An arginine projected from a helix of the target, a DUF3795 domain-containing protein, with an isoleucine one turn to one side and a lysine one turn to the other. Across this mix of charge and hydrocarbon lay a helical minibinder of 75 residues.

Target sequence: MTEKTDAITVLIAPCGMNCRLCQRHKRDEKACSGCRGEDSFKMKSCITCRIKTCEKIVEGNAKYCFSCEHFPCPRLKNLDKRYRSKYGMSMIDNLKAIKSFGIIHFVRAEKQKWTCPECSEMLCVHNPQCLSCGYKWLEKLRMHPPCNPLL

Starting binder: NKMMIKIAIKILYILDFLEEKAYKMYDYYMKKAGGDGEAEERVKDKYYGIIAEYEEEMEKVRKEKRKLRREERQQ

Predicted complex (target, then binder):
């Protein structure tokens, strides 16, 4: 029961990263267990991640960075800027969605958002093309950005 | 291997449909709970588990589908 409930939420990191989209998690062998999981097969930078190991997360029992009084802190802002720039995904937007709509609906929306429309496999945020069929999802996103935020 | 891949794709479609129904049932019973904390926790325990089981099964099928495609390329 508790382990099954955690299976849905454990792949969503305190910083708002969706580990289901992570290249290290999506490997067929020696796959990372997610940021909240054991450190086997993690990159060194993930083991020592200053957000995951932050006192507010570890000792303060905060599950997500949006529960921190300093949200969004400089560490989170820097990570978010890099992911928006390089990978077309925002940690801060994810955290705001979780806070507003709850984790279960966030996970459902993520599945819909990140399923390849050509082959139905889950996309990888670190690769601009679908790992399974080569669909160029990031190029499509960049060519059709949200334009006309009407006032 | 072609037939087995087609079967795997059909199974994934069915599992996705069942998972979507589980999300809809979760929403329905959360609304019926009406803010009762004990009732909401029971609904969460049940439906988070059901959804996780579907996600696990889909991942098993996806892994088998990828294995079959690799074998098909080897003729």
């Amino acid at each position: 029961m508790t382990e099954k409930t955690d299976a849905i939420t454990v792949l969503i990191a305190p910083c708002g990263m969706n580990c289901r989209l992570c290249q290290r998690h999506k490997r067929d062998e020696k796959a990372c267990s997610g940021c909240r999981g054991e450190d086997s097969f993690k990159m060194k930078s993930c083991i020592t991640c200053r957000i995951k190991t932050c006192e507010k997360i570890v000792e303060g029992n905060a599950k997500y960075c949006f529960s921190c009084e300093h949200f969004p802190c400089p560490r989170l802002k820097n990570l978010d800027k890099r992911y928006r720039s390089k990978y077309g995904m925002s940690m801060i937007d994810n955290l705001k969605a979780i806070k507003s709509f709850g984790i279960i609906h966030f996970v459902r929306a993520e599945k819909q958002k990140w399923t390849c429309p050509e082959c139905s496999e889950m996309l990888c945020v670190h690769n601009p093309q679908c790992l399974s069929c080569g669909y160029k999802w990031l190029e499509k996103l960049r060519m059709h950005p949200p334009c006309n935020p009407l006032l | 291997n072609k037939m087995m891949i087609k079967i795997a794709i059909k199974i994934l479609y069915i599992l996705d449909f069942l998972e979507e129904k589980a999300y809809k049932m979760y929403d329905y019973y959360m609304k019926k709970a009406g803010g009762d904390g004990e009732a909401e926790e029971r609904v969460k325990d049940k439906y988070y588990g059901i959804i996780a089981e579907y996600e696990e099964e889909m991942e098993k099928v996806r892994k088998e589908k990828r294995k079959l495609r690799r074998e098909e390329r080897q003729q």

On the binder's first helix, Asp16 and Glu19 formed salt bridges with target Lys111, Glu20 paired with the arginine, Arg108, and Tyr23 rested against target Ile104 and Arg108. The second helix ran from target Thr5 and Ile8 to the acidic Asp28 and Glu121. All structures and outcomes here were computed, and none was confirmed by experiment.

## Candidate 1: A52L and K65R

With A52L and K65R in the second helix, the design ranked about level with the start. Binder Leu52 leaned on target Ala7, while Arg65 preserved the lysine's salt bridge to target Glu121 and added a hydrogen bond to the Cys119 backbone. Binder Glu55, however, parted from target Lys111. Neither replacement was kept.

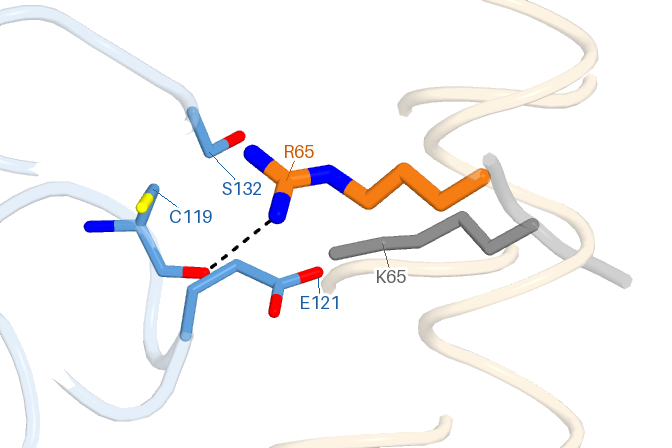
K65R, with the old side chain in gray, the new one in orange, and target Cys119, Glu121 and Ser132 in blue. Dashes in these pictures mark polar contacts in a single prediction; some don't hold up in repeat predictions, and the text doesn't count them.

## Candidate 2: Y26M, E55A, R62Y and R66K

The combination of Y26M, E55A, R62Y and R66K ranked worse. The original residues had touched target Ile104, Lys111, Glu121 and Asp28. The altered binder could not be placed reliably, so the cause remained unclear.

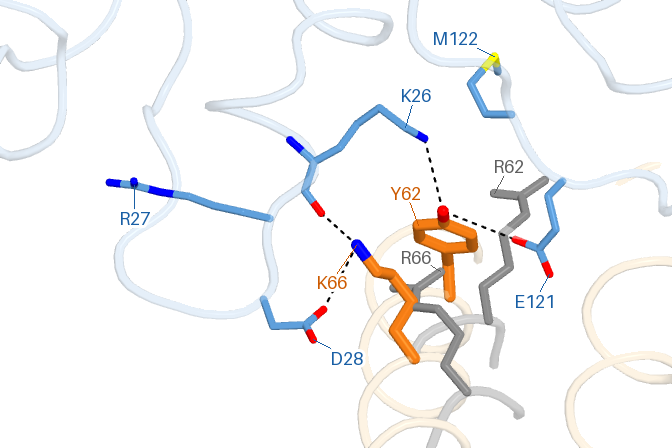
R66K and R62Y near target Lys26, Asp28, Glu121 and Met122.

## Candidate 3: A52Y

Predicted affinity hardly moved with A52Y. Alanine had only grazed target Ala7 and Ile8, whereas tyrosine lay against Lys4 and Ala7. The position apparently had room for bulk without rewarding it, and the start remained the running best.

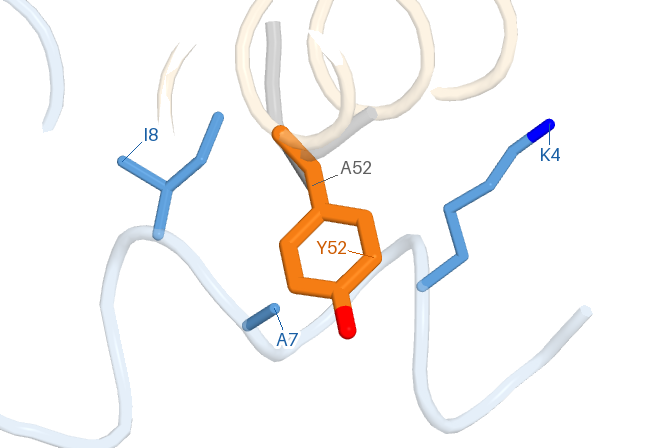
A52Y beside target Lys4, Ala7 and Ile8.

## Candidate 4: K24D

K24D, in the first helix, ranked far higher and became the running best. The lysine had no lasting partner, but aspartate formed a salt bridge with target Arg108, plausibly turning repulsion into attraction. Farther along, binder Ile9, Leu12 and Tyr13 engaged the target loop from Pro117 to Ser120, although binder Glu55 lost its link to Lys111.

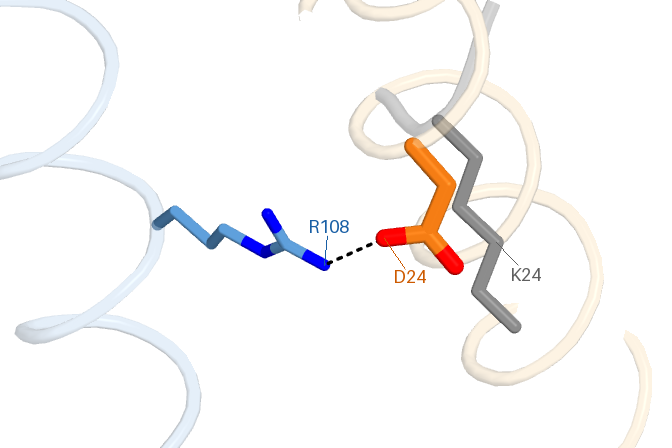
K24D with target Arg108.

## Candidate 5: E19L and Y23R

Together, E19L and Y23R were computed to be strongly unfavorable. Binder Glu19 had paired with target Lys111, and Tyr23 had covered target Ile104 and Arg108. No trustworthy arrangement emerged, but removing an acid and adding a base probably suited this positive surface poorly.

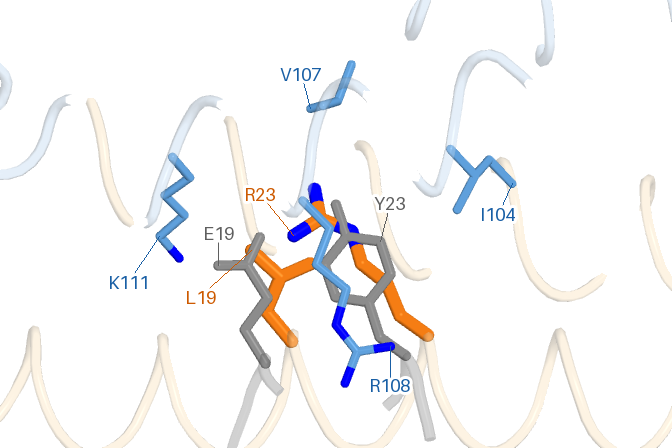
Y23R and E19L facing target Ile104, Val107, Arg108 and Lys111.

## Candidate 6: I9V

Predicted affinity fell sharply with I9V. Isoleucine had nestled against target Cys119, and valine, one carbon smaller, did not hold that contact here. Binder Leu12 and Tyr13 also let go of the same target loop, suggesting that in this design the neighboring contacts depended on one another.

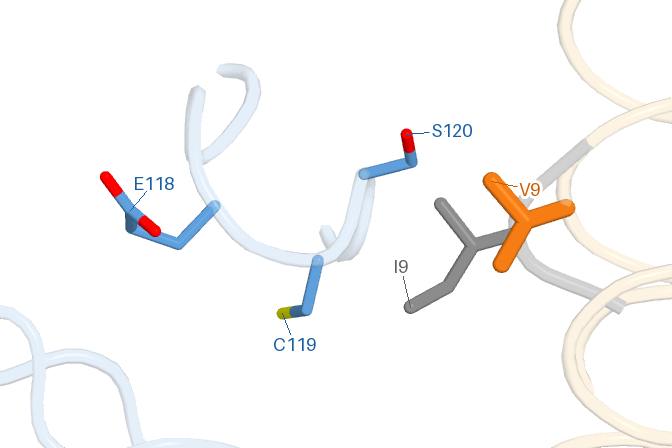
I9V beside target Glu118, Cys119 and Ser120.

## Candidate 7: D24E

D24E ranked lower than the running best. Glutamate retained the charge but only brushed target Arg108, where aspartate had made a salt bridge, and binder Glu53 lost its pairing with target Lys4. The shorter acid seemed to position its carboxylate better.

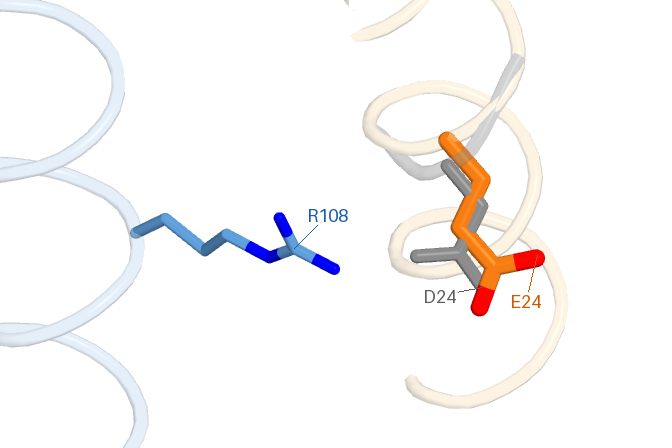
D24E with target Arg108.

## Candidate 8: E20D

E20D was computed to be roughly neutral and was not kept. Like glutamate, aspartate paired with target Arg108 and hydrogen-bonded to Gln112. It gave up the salt bridge to target Lys111 and traded packing against Arg108 for a backbone hydrogen bond, changes that may have balanced out.

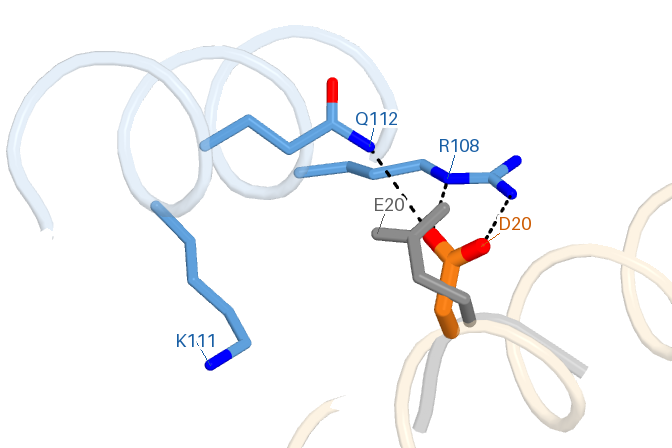
E20D among target Arg108, Lys111 and Gln112.

## Candidate 9: Y23K

With Y23K, the design ranked far worse. The tyrosine ring had offered a broad surface to target Ile104 and Arg108, and the lysine variant had no dependable placement. Loss of the ring, a positive charge beside the arginine, or both could have been responsible.

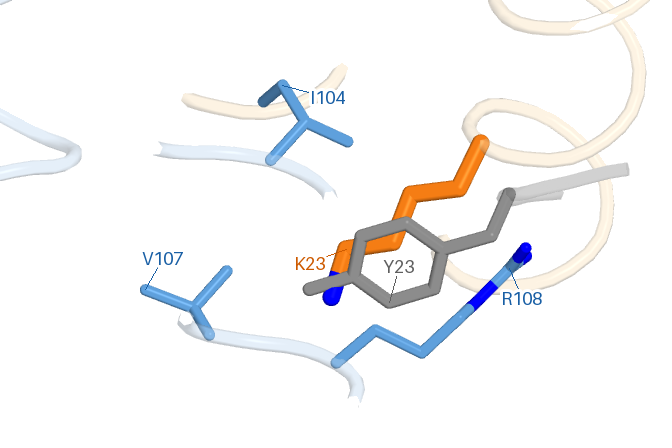
Y23K near target Ile104, Val107 and Arg108.

## Candidate 10: Y23F

Y23F left predicted affinity about the same. Phenylalanine still covered target Ile104 and Arg108 and also reached Val107, although binder Tyr13 and Glu20 lost hydrogen bonds. The aromatic ring therefore appeared to matter more than its hydroxyl. Tyrosine stayed.

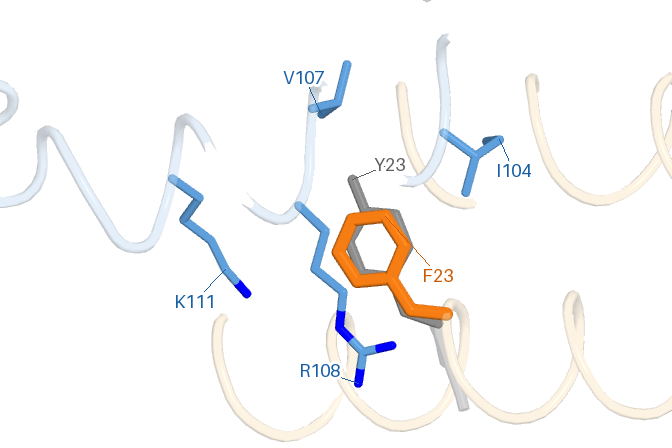
Y23F against target Ile104, Val107, Arg108 and Lys111.

## Candidate 11: E20D and E55Q

The pair E20D and E55Q ranked alongside the running best without displacing it. Binder Asp20 held on to target Arg108 but not Lys111 or Gln112. At binder position 55, a salt bridge to target Arg20 became a hydrogen bond, hinting that the charge there was dispensable.

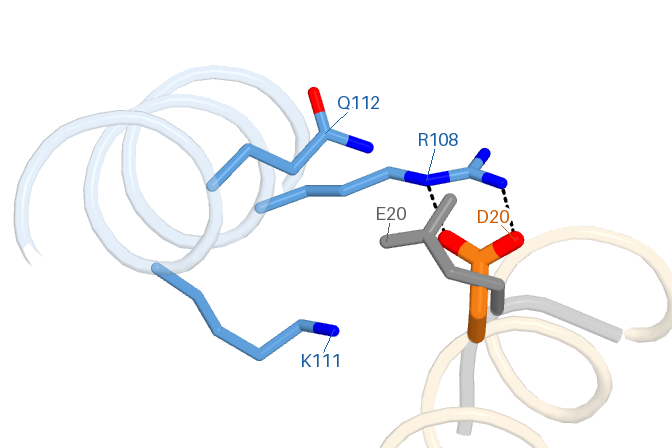
E20D beside target Arg108, Lys111 and Gln112.

## Candidate 12: I51M

The ranking was essentially unchanged by I51M. Both hydrophobic side chains met target Ile8 from the second helix, so flexible methionine seemed to do the same job as branched isoleucine, which remained.

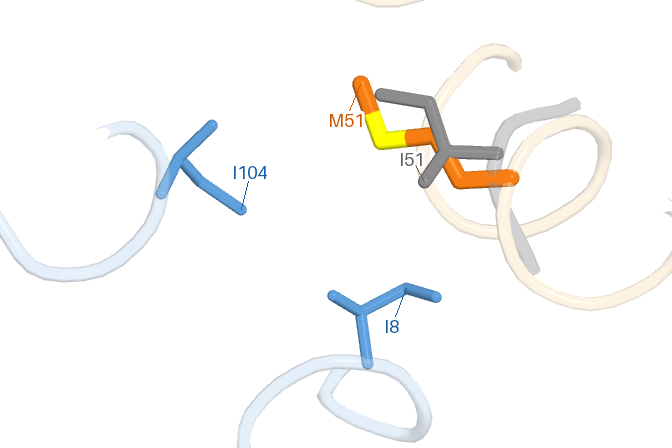
I51M near target Ile8 and Ile104.

## Candidate 13: M25Q and E53F

M25Q with E53F ranked far lower. Binder position 25 had no stable target contact before or after, while Phe53 forfeited the glutamate's salt bridge to target Lys4. Binder Ile9, Leu12 and Tyr13 also lost their loop contacts, a distant effect that the local changes did not explain.

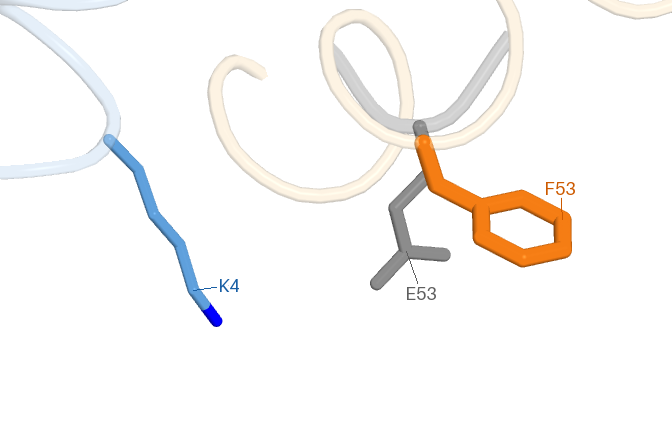
E53F with target Lys4.

## Candidate 14: D27E and Y48V

Predicted affinity rose with D27E and Y48V, and both entered the running best. Binder Glu27 kept the salt bridge to target Arg108 but dropped a hydrogen bond to His105. Binder Val48 sat against target Lys4 and Ile8, where tyrosine had met Thr5, Ile8 and Ile104. Elsewhere, binder Glu41 reached target Met1, and Glu53 separated from target Lys4. Neither replacement could be credited alone.

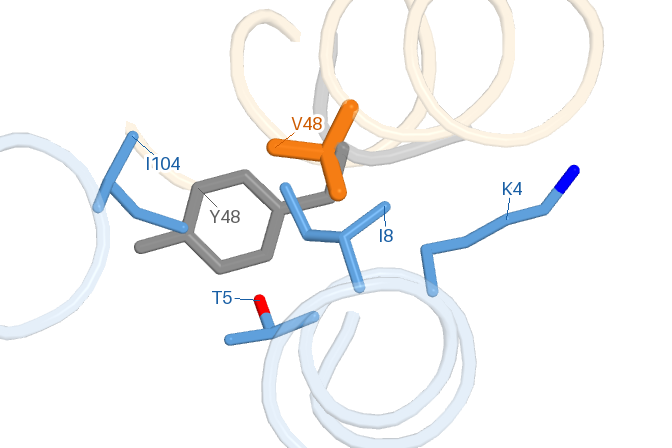
Y48V among target Lys4, Thr5, Ile8 and Ile104.

## Candidate 15: Y26F and D45Q

Y26F and D45Q were computed to make little difference and were not carried forward. Either ring at binder position 26 rested on target Ile104. Binder Gln45 made fuller contact with target Lys4 than aspartate had, with no evident benefit.

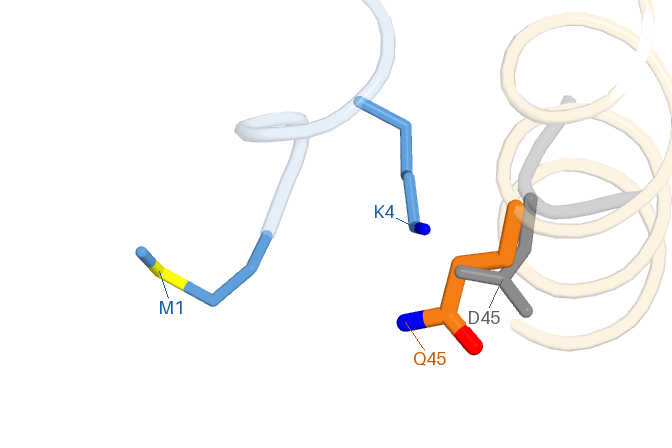
D45Q beside target Met1 and Lys4.

## Candidate 16: I9V, V48L, E55D and R69I

Combining I9V, V48L, E55D and R69I was computed to be favorable, giving a new running best. Binder Leu48 touched target Lys4, Thr5 and Ile104, bridging separate helices. Binder Asp55 and Ile69 largely withdrew from target Arg20 and Ser132, respectively, while binder Met58 gained target Lys111 and Arg73 hydrogen-bonded to the target's Ser132 backbone.

Binder Val9 maintained contact with target Cys119 this time, so its earlier cost apparently depended on the surrounding sequence. The leucine's reach may have helped, but its contribution was not isolated.

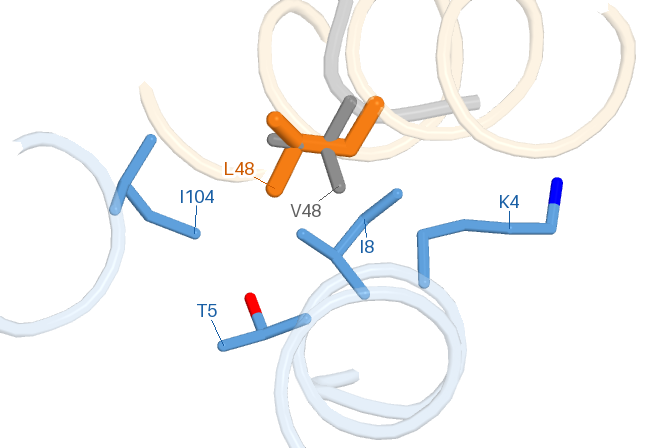
V48L among target Lys4, Thr5, Ile8 and Ile104.

## Candidate 17: D16Q, G49Q, K63N and K65N

With D16Q, G49Q, K63N and K65N, predicted affinity fell. Salt bridges from binder Asp16 to target Lys111 and from binder Lys65 to target Glu121 disappeared, and position 63 lost a faint contact with target Asp28. Binder Gln49 met target Lys4, and binder Asp55 picked up Lys111, but these gains may not have offset the lost charge pairs.

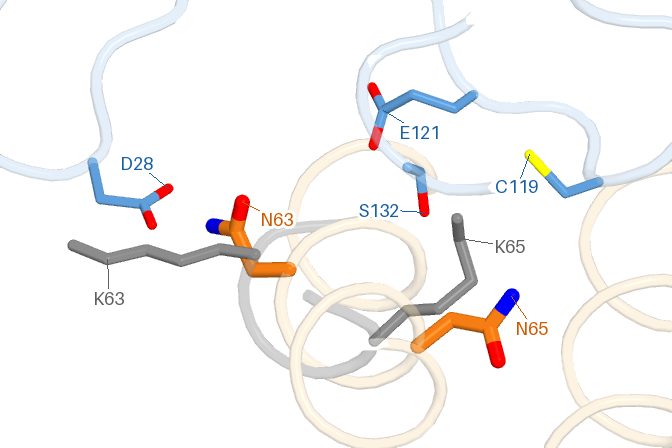
K65N and K63N near target Asp28, Cys119, Glu121 and Ser132.

## Candidate 18: V9W, D45W, L48D and A52V

The set V9W, D45W, L48D and A52V ranked far worse. Every new side chain touched the target, yet the binder shifted, and its Leu12 and Tyr13 came off the loop around target Ser120. The bulky tryptophans, or an acid where leucine had met target Ile104, might have forced the move.

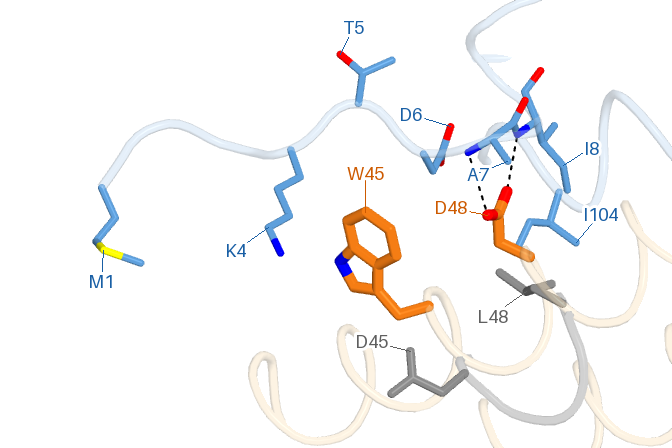
L48D and D45W near target Lys4, Asp6, Ala7, Ile8 and Ile104.

## What the target asked of a binder

Candidate 16 was the best overall. It ranked far higher than the start, had a confidently predicted interface, and carried I9V, K24D, D27E, Y48L, E55D and R69I.

Final binder: NKMMIKIAVKILYILDFLEEKAYDMYEYYMKKAGGDGEAEERVKDKYLGIIAEYDEEMEKVRKEKRKLIREERQQ

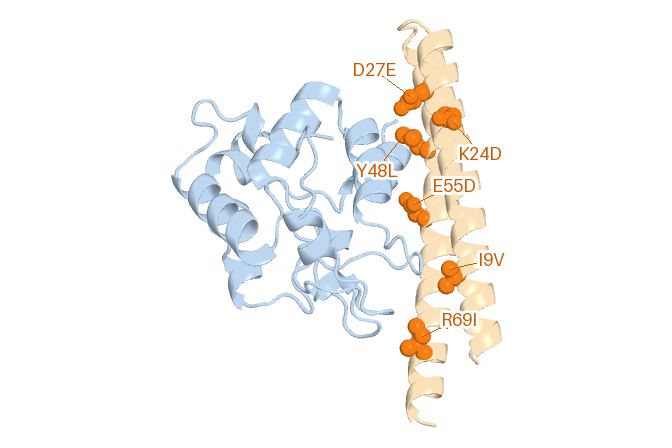
The final complex, with the target in pale blue, the binder in pale orange, and side chains that differ from the start as orange spheres.

The predictions favored an aromatic ring surrounded by acids on the binder's first helix. Tyrosine or phenylalanine at 23 and 26 covered target Ile104, acids at 20, 24 and 27 gathered around target Arg108, and acids at 16 and 19 faced target Lys111. Aspartate at 24 gave the clearest single gain and outranked glutamate. Hydrophobic residues at 9 and 12, together with binder Tyr13, held the target loop from Pro117 to Ser120.

On the second helix, the favored design placed hydrophobic side chains at 48 and 51 against the target patch of Thr5, Ile8 and Ile104. Basic residues at 62, 65, 66 and 70 faced target Glu121 and Asp28.

The predictions argued against positive charge at binder positions 23 and 24, and against changes that released the target loop. Less certainly, because the replacements came in groups, they also disfavored neutralizing binder Asp16 and Lys65, putting an acid at 48, or adding tryptophans at 9 and 45.